The site on large ribosomal subunit protein uL24 from Deferribacterales posed a problem of mixed chemistry. Its strands set methionine, valine and isoleucine among lysines and acidic residues, and a neighbouring loop carried a phenylalanine between polar amides. A binder had to cover nonpolar surface while accommodating the charged and polar groups around it. All structures and binding effects described here were computed, and none was measured in an experiment.

Target sequence: MNVKLKLKTDDPVIVTTGKDKGTKSKVVKLDKADGKVICENVNVSKKHMKPNQFNPDGGIMDKPMPLNISNVAYYCSKCSKGVKLGIKVLESGKKVRFCRSCGEIIDKD

Starting minibinder, 71 residues: PSKEELLERFLEYLEETGDTDNKELATEFFREMMKSERFRKLLELVKNEEDMENMIFFLAKNFEAWKEERQ

The two are predicted to dock like this:
């Protein structure tokens, strides 16, 4: 069962639940099949990298972890909050996303 | 993996960790790294995702050092 996605890469988002609630960020990577998203500088953990042929001394690497897409919302700058998106068809026949709160079309060409 | 794939993964990592403002600078850094025979040989050793992750870590550390040297 696939999660419906209206978010796209580079969309402004806000974290809506958990310890990072209220953090404004940007979508970097989407996993549409699993309903997961990686957001800029959100949910970053530390991974101990063992010594290896690439890094003889190893080290500590920052590792961004995926969030459930239900835990983020599109951030509408006009409304200054997380909003739900709708789909509408322009006169040209093109489908665009719009802010359900204020009606602003967010996919401008 | 191809050099293009590694560059893409490196740029993605920088964006994911909040170092987003200089894709062009990171690309310049990567091209400088590709001039090194030692680095090209190291890339040939990448066999799996763990190796790729370690290579991305290597690039991230050296990018920070390279940026410092430019100042």
């Amino acid at each position: 069962m696939n999660v419906k996605l209206k978010l796209k890469t580079d969309d402004p988002v806000i974290v809506t639940t958990g310890k990072d609630k209220g953090t404004k960020s940007k979508v970097v990577k989407l996993d549409k099949a699993d309903g997961k998203v990686i957001c800029e500088n959100v949910n970053v953990s530390k991974k101990h990298m063992k010594p290896n042929q690439f890094n003889p001394d190893g080290g500590i690497m920052d590792k961004p972890m995926p969030l459930n897409i239900s835990n983020v919302a599109y951030y509408c700058s006009k409304c200054s909050k997380g909003v739900k998106l709708g789909i509408k068809v322009l006169e040209s026949g093109k489908k665009v996303r719009f802010c359900r709160s204020c009606g602003e079309i967010i996919d401008k060409d | 993996p191809s050099k293009e794939e590694l560059l893409e993964r490196f740029l993605e990592y920088l964006e994911e960790t909040g170092d987003t403002d200089n894709k062009e600078l990171a690309t310049e850094f990567f091209r400088e790294m590709m001039k090194s025979e030692r680095f090209r040989k190291l890339l040939e050793l990448v066999k799996n995702e763990e190796d790729m992750e370690n290579m991305i870590f290597f690039l991230a550390k050296n990018f920070e050092a390279w940026k410092e040297e430019r100042q």

In the starting model, binder helix 1 lay against target Val28, Lys29 and the stretch from Met61 to Pro64. Helices 3 and 4 surrounded target Phe54, and helix 4 also reached target Lys47, Met49 and Asn55. Each variant was made from the working design, the best one up to that point, and compared with it.

The first variant combined L42E and E53I, and its predicted effect on binding was strongly unfavorable. Binder Leu42 had rested on target Phe54, while Glu53 had formed salt bridges with target Lys47 and Lys63. The variant could not be placed reliably on the target. Putting a charge beside the aromatic ring and removing one from between the lysines were both plausible causes.

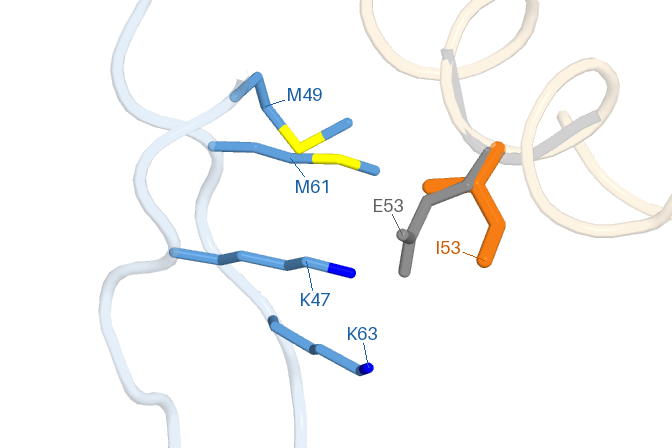
E53I laid onto the earlier design's pose near target Lys47, Met49, Met61 and Lys63, with the old side chain gray, the new one orange and target residues blue. Here and below, any dashes link polar atoms that lie close in one sampled model; the text follows the consensus of the predictions, so the two can differ.

As a variant of the working design, V46W with M55V was a weaker predicted binder. Both original side chains had lain against target Phe54. Val55 still did, but the bulky Trp46 only grazed it, and binder Asn54 lost its hydrogen bond to target Asn52. The pair probably fitted less well around the target loop.

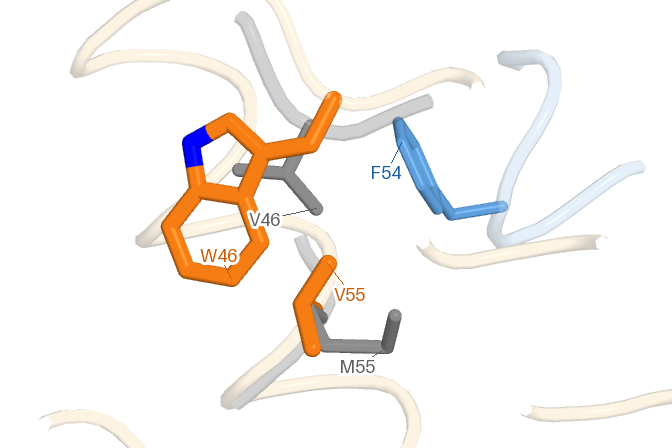
M55V and V46W beside target Phe54.

When E16A was made in helix 1, predicted binding went up. Ala16 gave up the glutamate's contact with target Ile38 but kept those with Val28 and Pro64, along with the backbone hydrogen bond to Asn41. Binder Asn54 also gained a hydrogen bond to target Asn55. A methyl group may have suited this nonpolar patch better than a carboxylate, which is costly to shield from water. E16A entered the working design.

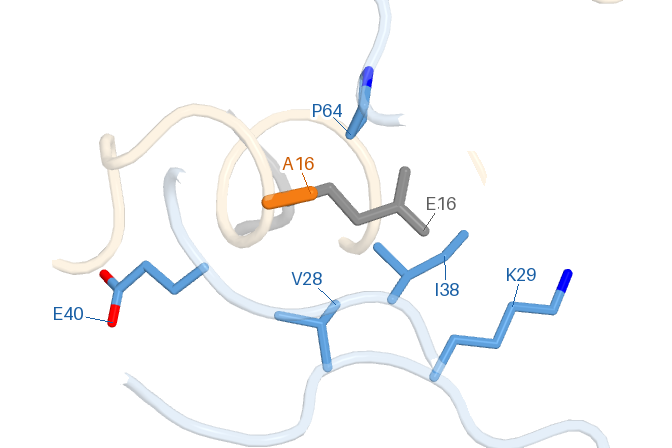
E16A among target Val28, Lys29, Ile38, Glu40 and Pro64.

For L42V with I56Q, the prediction in a word was worse. Binder Leu42 had by then only brushed target Gln53 and Phe54, and Val42 settled against the ring. Gln56 lost the isoleucine's marginal contact with target Met61. Hydrogen bonds from binder Asn54 and Lys61 to the target loop also disappeared, which may have mattered more than either local change.

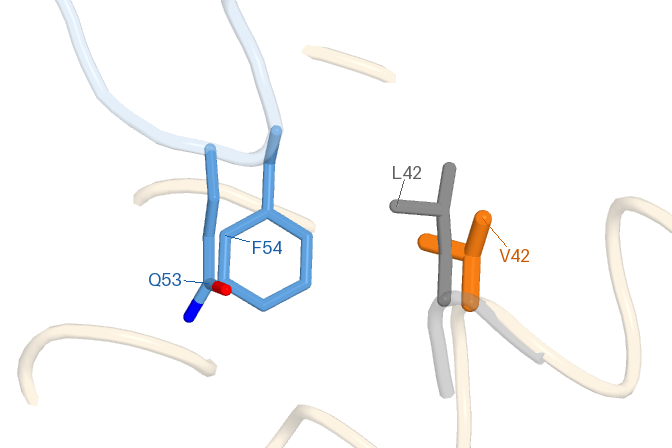
L42V beside target Gln53 and Phe54.

The variant carrying T17N, E53I, M55Q and K61E seemed, in the model, to bind far less strongly than the working design. The original residues had engaged target Pro64, the Lys47 and Lys63 pair, Phe54 and Asn55, respectively. No dependable bound arrangement emerged, and with so much of the interface altered, no single mutation could be blamed.

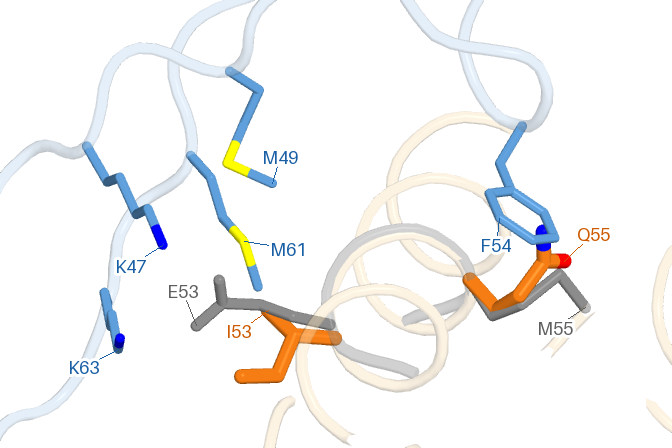
E53I and M55Q laid onto the earlier design's pose near target Lys47, Met49, Phe54, Met61 and Lys63.

The computed effect of F57L on binding was unfavorable. Binder Phe57 had spread across target Met49, Asn55, Gly59, Ile60 and Met61. Leucine retained most of these partners but no longer reached Ile60, and new contacts elsewhere did not compensate. This surface appeared to prefer a broad aromatic ring to a smaller, branched side chain.

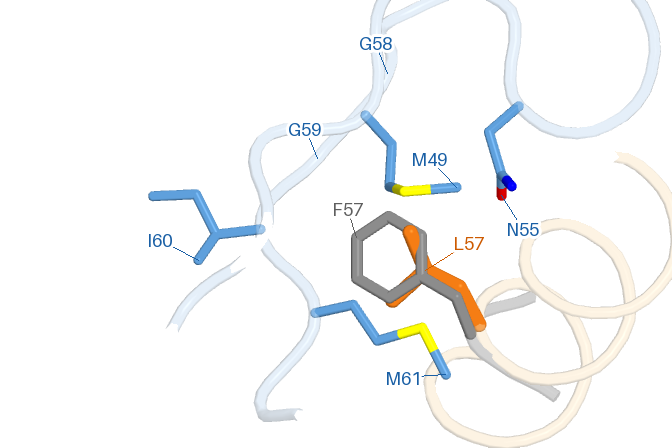
F57L against target Met49, Asn55 and Gly58 through Met61.

As a variant of the working design, E15K was predicted to be about equally effective. Binder Glu15 had paired with target Lys26 while sitting near the like charge of Asp10. Lys15 paired with Asp10 instead and stayed against Val28. One salt bridge thus replaced another, and any relief from repulsion may have been offset by a hydrogen bond lost between binder Asn54 and target Asn55. The mutation was not kept.

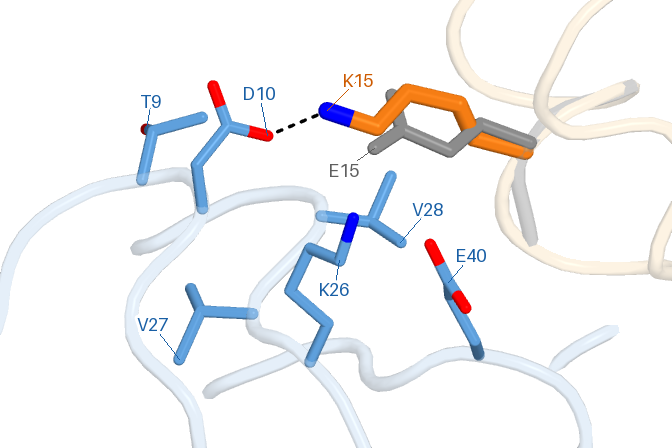
E15K near target Asp10, Lys26, Val28 and Glu40.

When Y13H, G18E, D51L and E53K were made together, predicted binding fell sharply, and the model found no convincing placement. Binder Tyr13 had covered target Met61, Asp62 and Pro64 and hydrogen-bonded to the Asp62 backbone. Gly18 had skimmed target Glu40 and Asn41, and Asp51 had flanked target Phe54. Repulsion between the new Lys53 and target Lys47 and Lys63 was a likely contributor, though it was not tested alone.

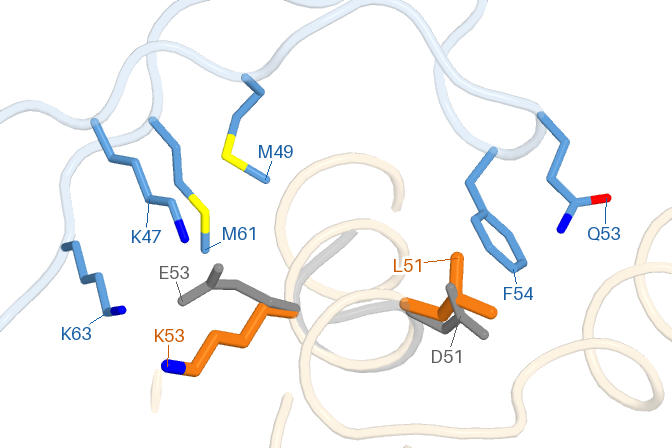
E53K and D51L laid onto the earlier design's pose near target Lys47, Gln53, Phe54 and Lys63.

Taken together, E15Q, A16Y, G18M and F58M were, in a word, worse for predicted binding. Gln15 gave up the salt bridge to target Lys26, Tyr16 reached target Ile38, Met18 found no lasting partner, and Met58 leaned on target Asn55. Meanwhile, binder Tyr13 and Thr17 both came away from target Pro64. The large ring at position 16 may have displaced its neighbours, although its effect could not be separated from the rest.

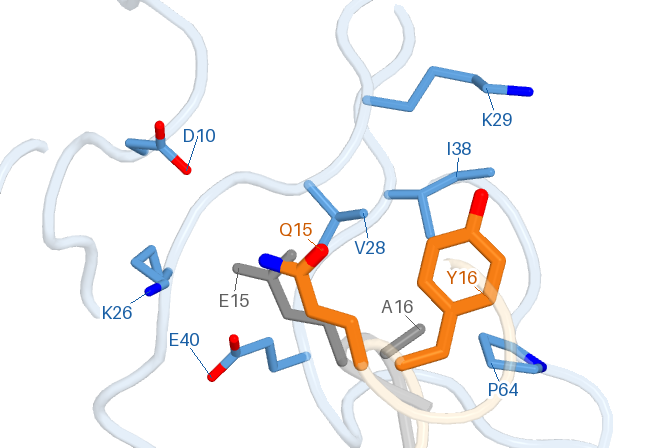
A16Y and E15Q near target Lys26, Val28, Ile38, Glu40 and Pro64.

The L42I and N54L variant appeared in the prediction to bind much less strongly than the working design. Binder Leu42 had been peripheral, whereas Asn54 had rested on target Phe54 and hydrogen-bonded to Asn52 and Asn55. The new contacts were too uncertain to read. Because a leucine side chain cannot form hydrogen bonds, N54L was the likelier cause.

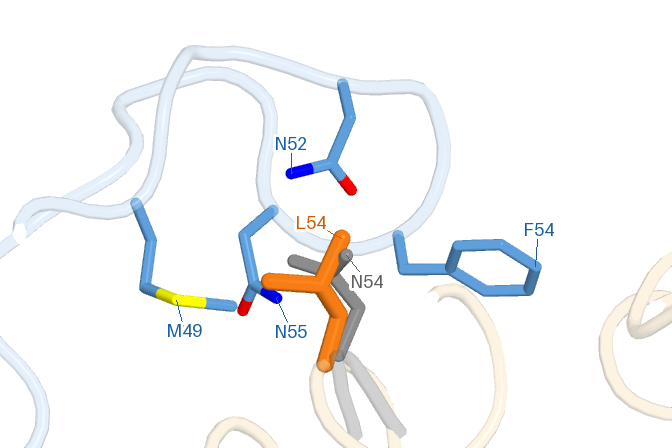
N54L laid onto the earlier design's pose near target Met49, Asn52, Phe54 and Asn55.

For K61Y, the modelled effect on binding was unfavorable. Binder Lys61 had donated a hydrogen bond to target Asn55, and tyrosine made no persistent contact in its place. Binder Asn54 also lost its side-chain hydrogen bonds to target Asn52 and Asn55. A long, flexible donor at position 61 seemed to help hold this polar network together.

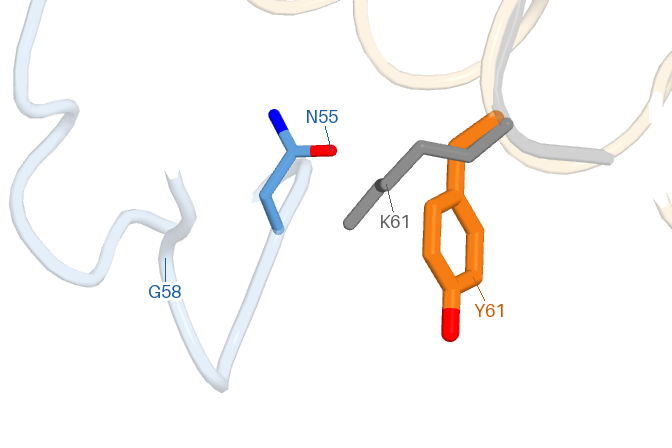
K61Y near target Asn55 and Gly58.

As a variant of the working design, E15R with T17I was a stronger predicted binder. Arg15 exchanged the salt bridge to target Lys26 for bridges to both Asp10 and Glu40, while staying on Val28. Ile17 lay against target Asp62, where threonine had touched Pro64. Since lysine at position 15 had been neutral, positive charge alone was an unlikely explanation. Arginine's reach to both acids, the more hydrophobic isoleucine, or the two together could have helped. Both mutations were carried forward.

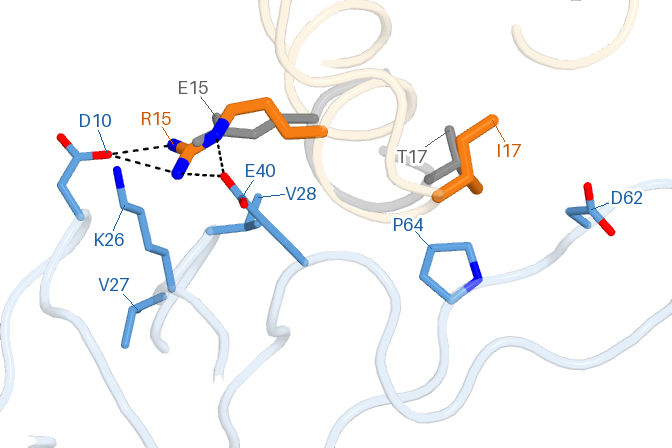
E15R and T17I near target Asp10, Lys26, Val28, Glu40, Asp62 and Pro64.

With L6I, D19E, F57Y and K61R added to that design, predicted binding rose. Binder positions 6 and 19 had no regular target partner before or after. Tyr57 covered nearly the same surface as phenylalanine, including target Met49, Ile60 and Met61, and Arg61 preserved the hydrogen bond to target Asn55. The contacts changed too little to explain the gain. All four mutations joined the working design.

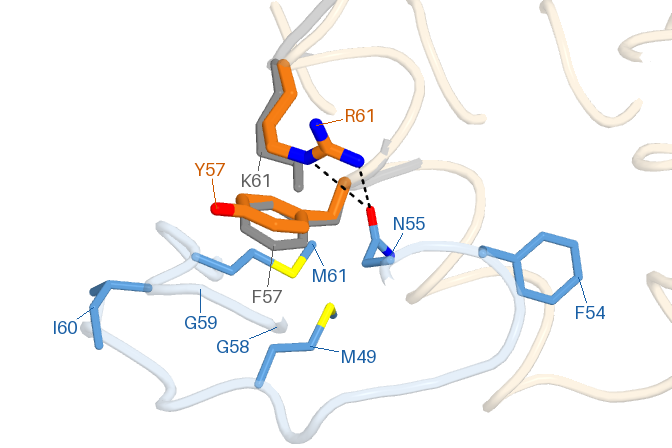
F57Y and K61R near target Met49, Phe54, Asn55 and Gly58 through Met61.

The one-word prediction for L25E with S36T was neutral. Neither binder position, one in helix 2 and the other in a loop, engaged the target before or after mutation, which was consistent with the result. The working design stayed as it was.

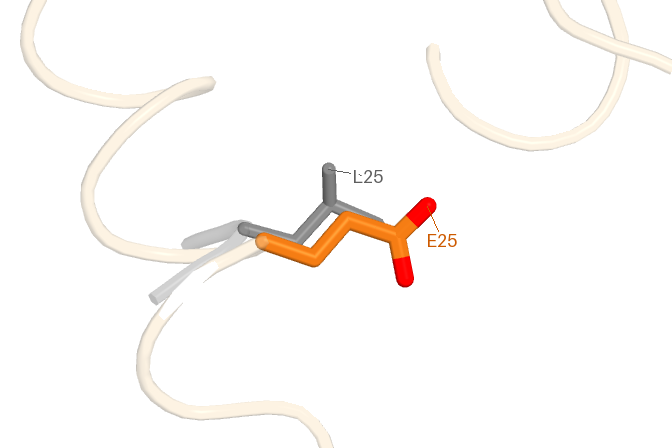
L25E, with no target residue close enough to be drawn.

The E12W variant seemed, as modelled, to bind less strongly than the working design. Binder Glu12 had formed a salt bridge with target Lys29, whereas tryptophan lay across Val28, Lys29 and Ile38. The added nonpolar contact apparently did not repay the loss of the charge pair.

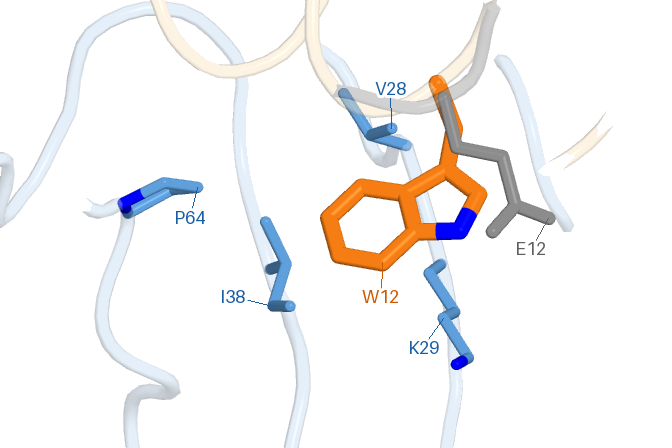
E12W near target Val28, Lys29, Ile38 and Pro64.

For R9Q, V46A, E53Y and F58W together, the predicted effect on binding was strongly unfavorable. Gln9 removed a like charge near target Lys29, and Ala46 still touched target Phe54. However, Tyr53 lost the salt bridges to target Lys47 and Lys63 and merely rested on the latter. Trp58 met target Asn55 instead of Phe54, and binder Asn54 and Arg61 lost their hydrogen bonds to Asn55. These polar losses offered a plausible explanation, and the variant was set aside.

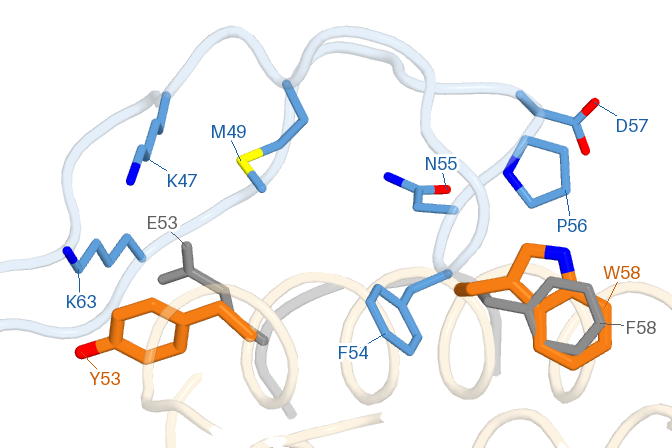
E53Y and F58W near target Lys47, Met49, Phe54, Asn55 and Lys63.

The best design overall carried L6I, E15R, A16 from E16A, T17I, D19E, F57Y and K61R. It was predicted to bind far better than the starting minibinder, and its interface was modelled with confidence.

Final sequence: PSKEEILERFLEYLRAIGETDNKELATEFFREMMKSERFRKLLELVKNEEDMENMIYFLARNFEAWKEERQ

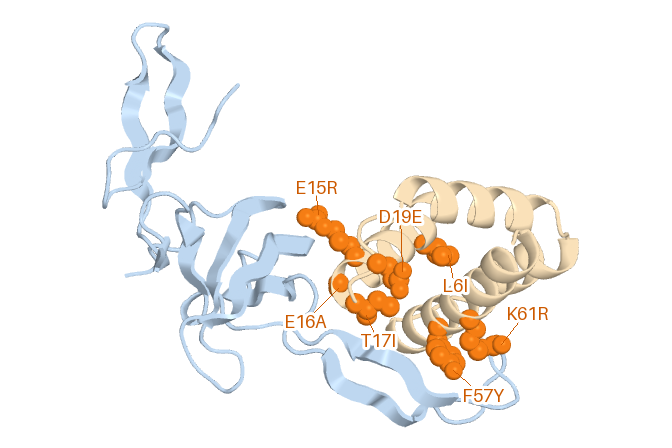
The whole final complex, with the target pale blue, the binder pale orange and side chains that differ from the start as orange spheres.

On binder helix 4, the predictions favored an acid at position 53 between target Lys47 and Lys63. Every variant that replaced Glu53 fared far worse, although each carried other mutations too. They also favored phenylalanine or tyrosine at 57 over target Met49 and Gly59 through Met61. Target Asn52 and Asn55 were best served by an amide at binder position 54 and a long donor, lysine or arginine, at 61. Binder Leu45, Val46, Asp51, Met55 and Phe58 surrounded target Phe54, and no variant that altered this group improved on it.

On helix 1, the predictions favored Glu12 opposite target Lys29 and a small alanine at 16 against target Pro64, with Tyr13 retained on the backbone of target Asp62. Arg15, bridging target Asp10 and Glu40, was favored in combination with Ile17. The changes they argued against were trading a salt bridge or hydrogen bond for bulk, as at binder positions 12 and 61, replacing the ring at 57 with leucine, and disturbing the hydrogen bonds to the target's asparagine loop.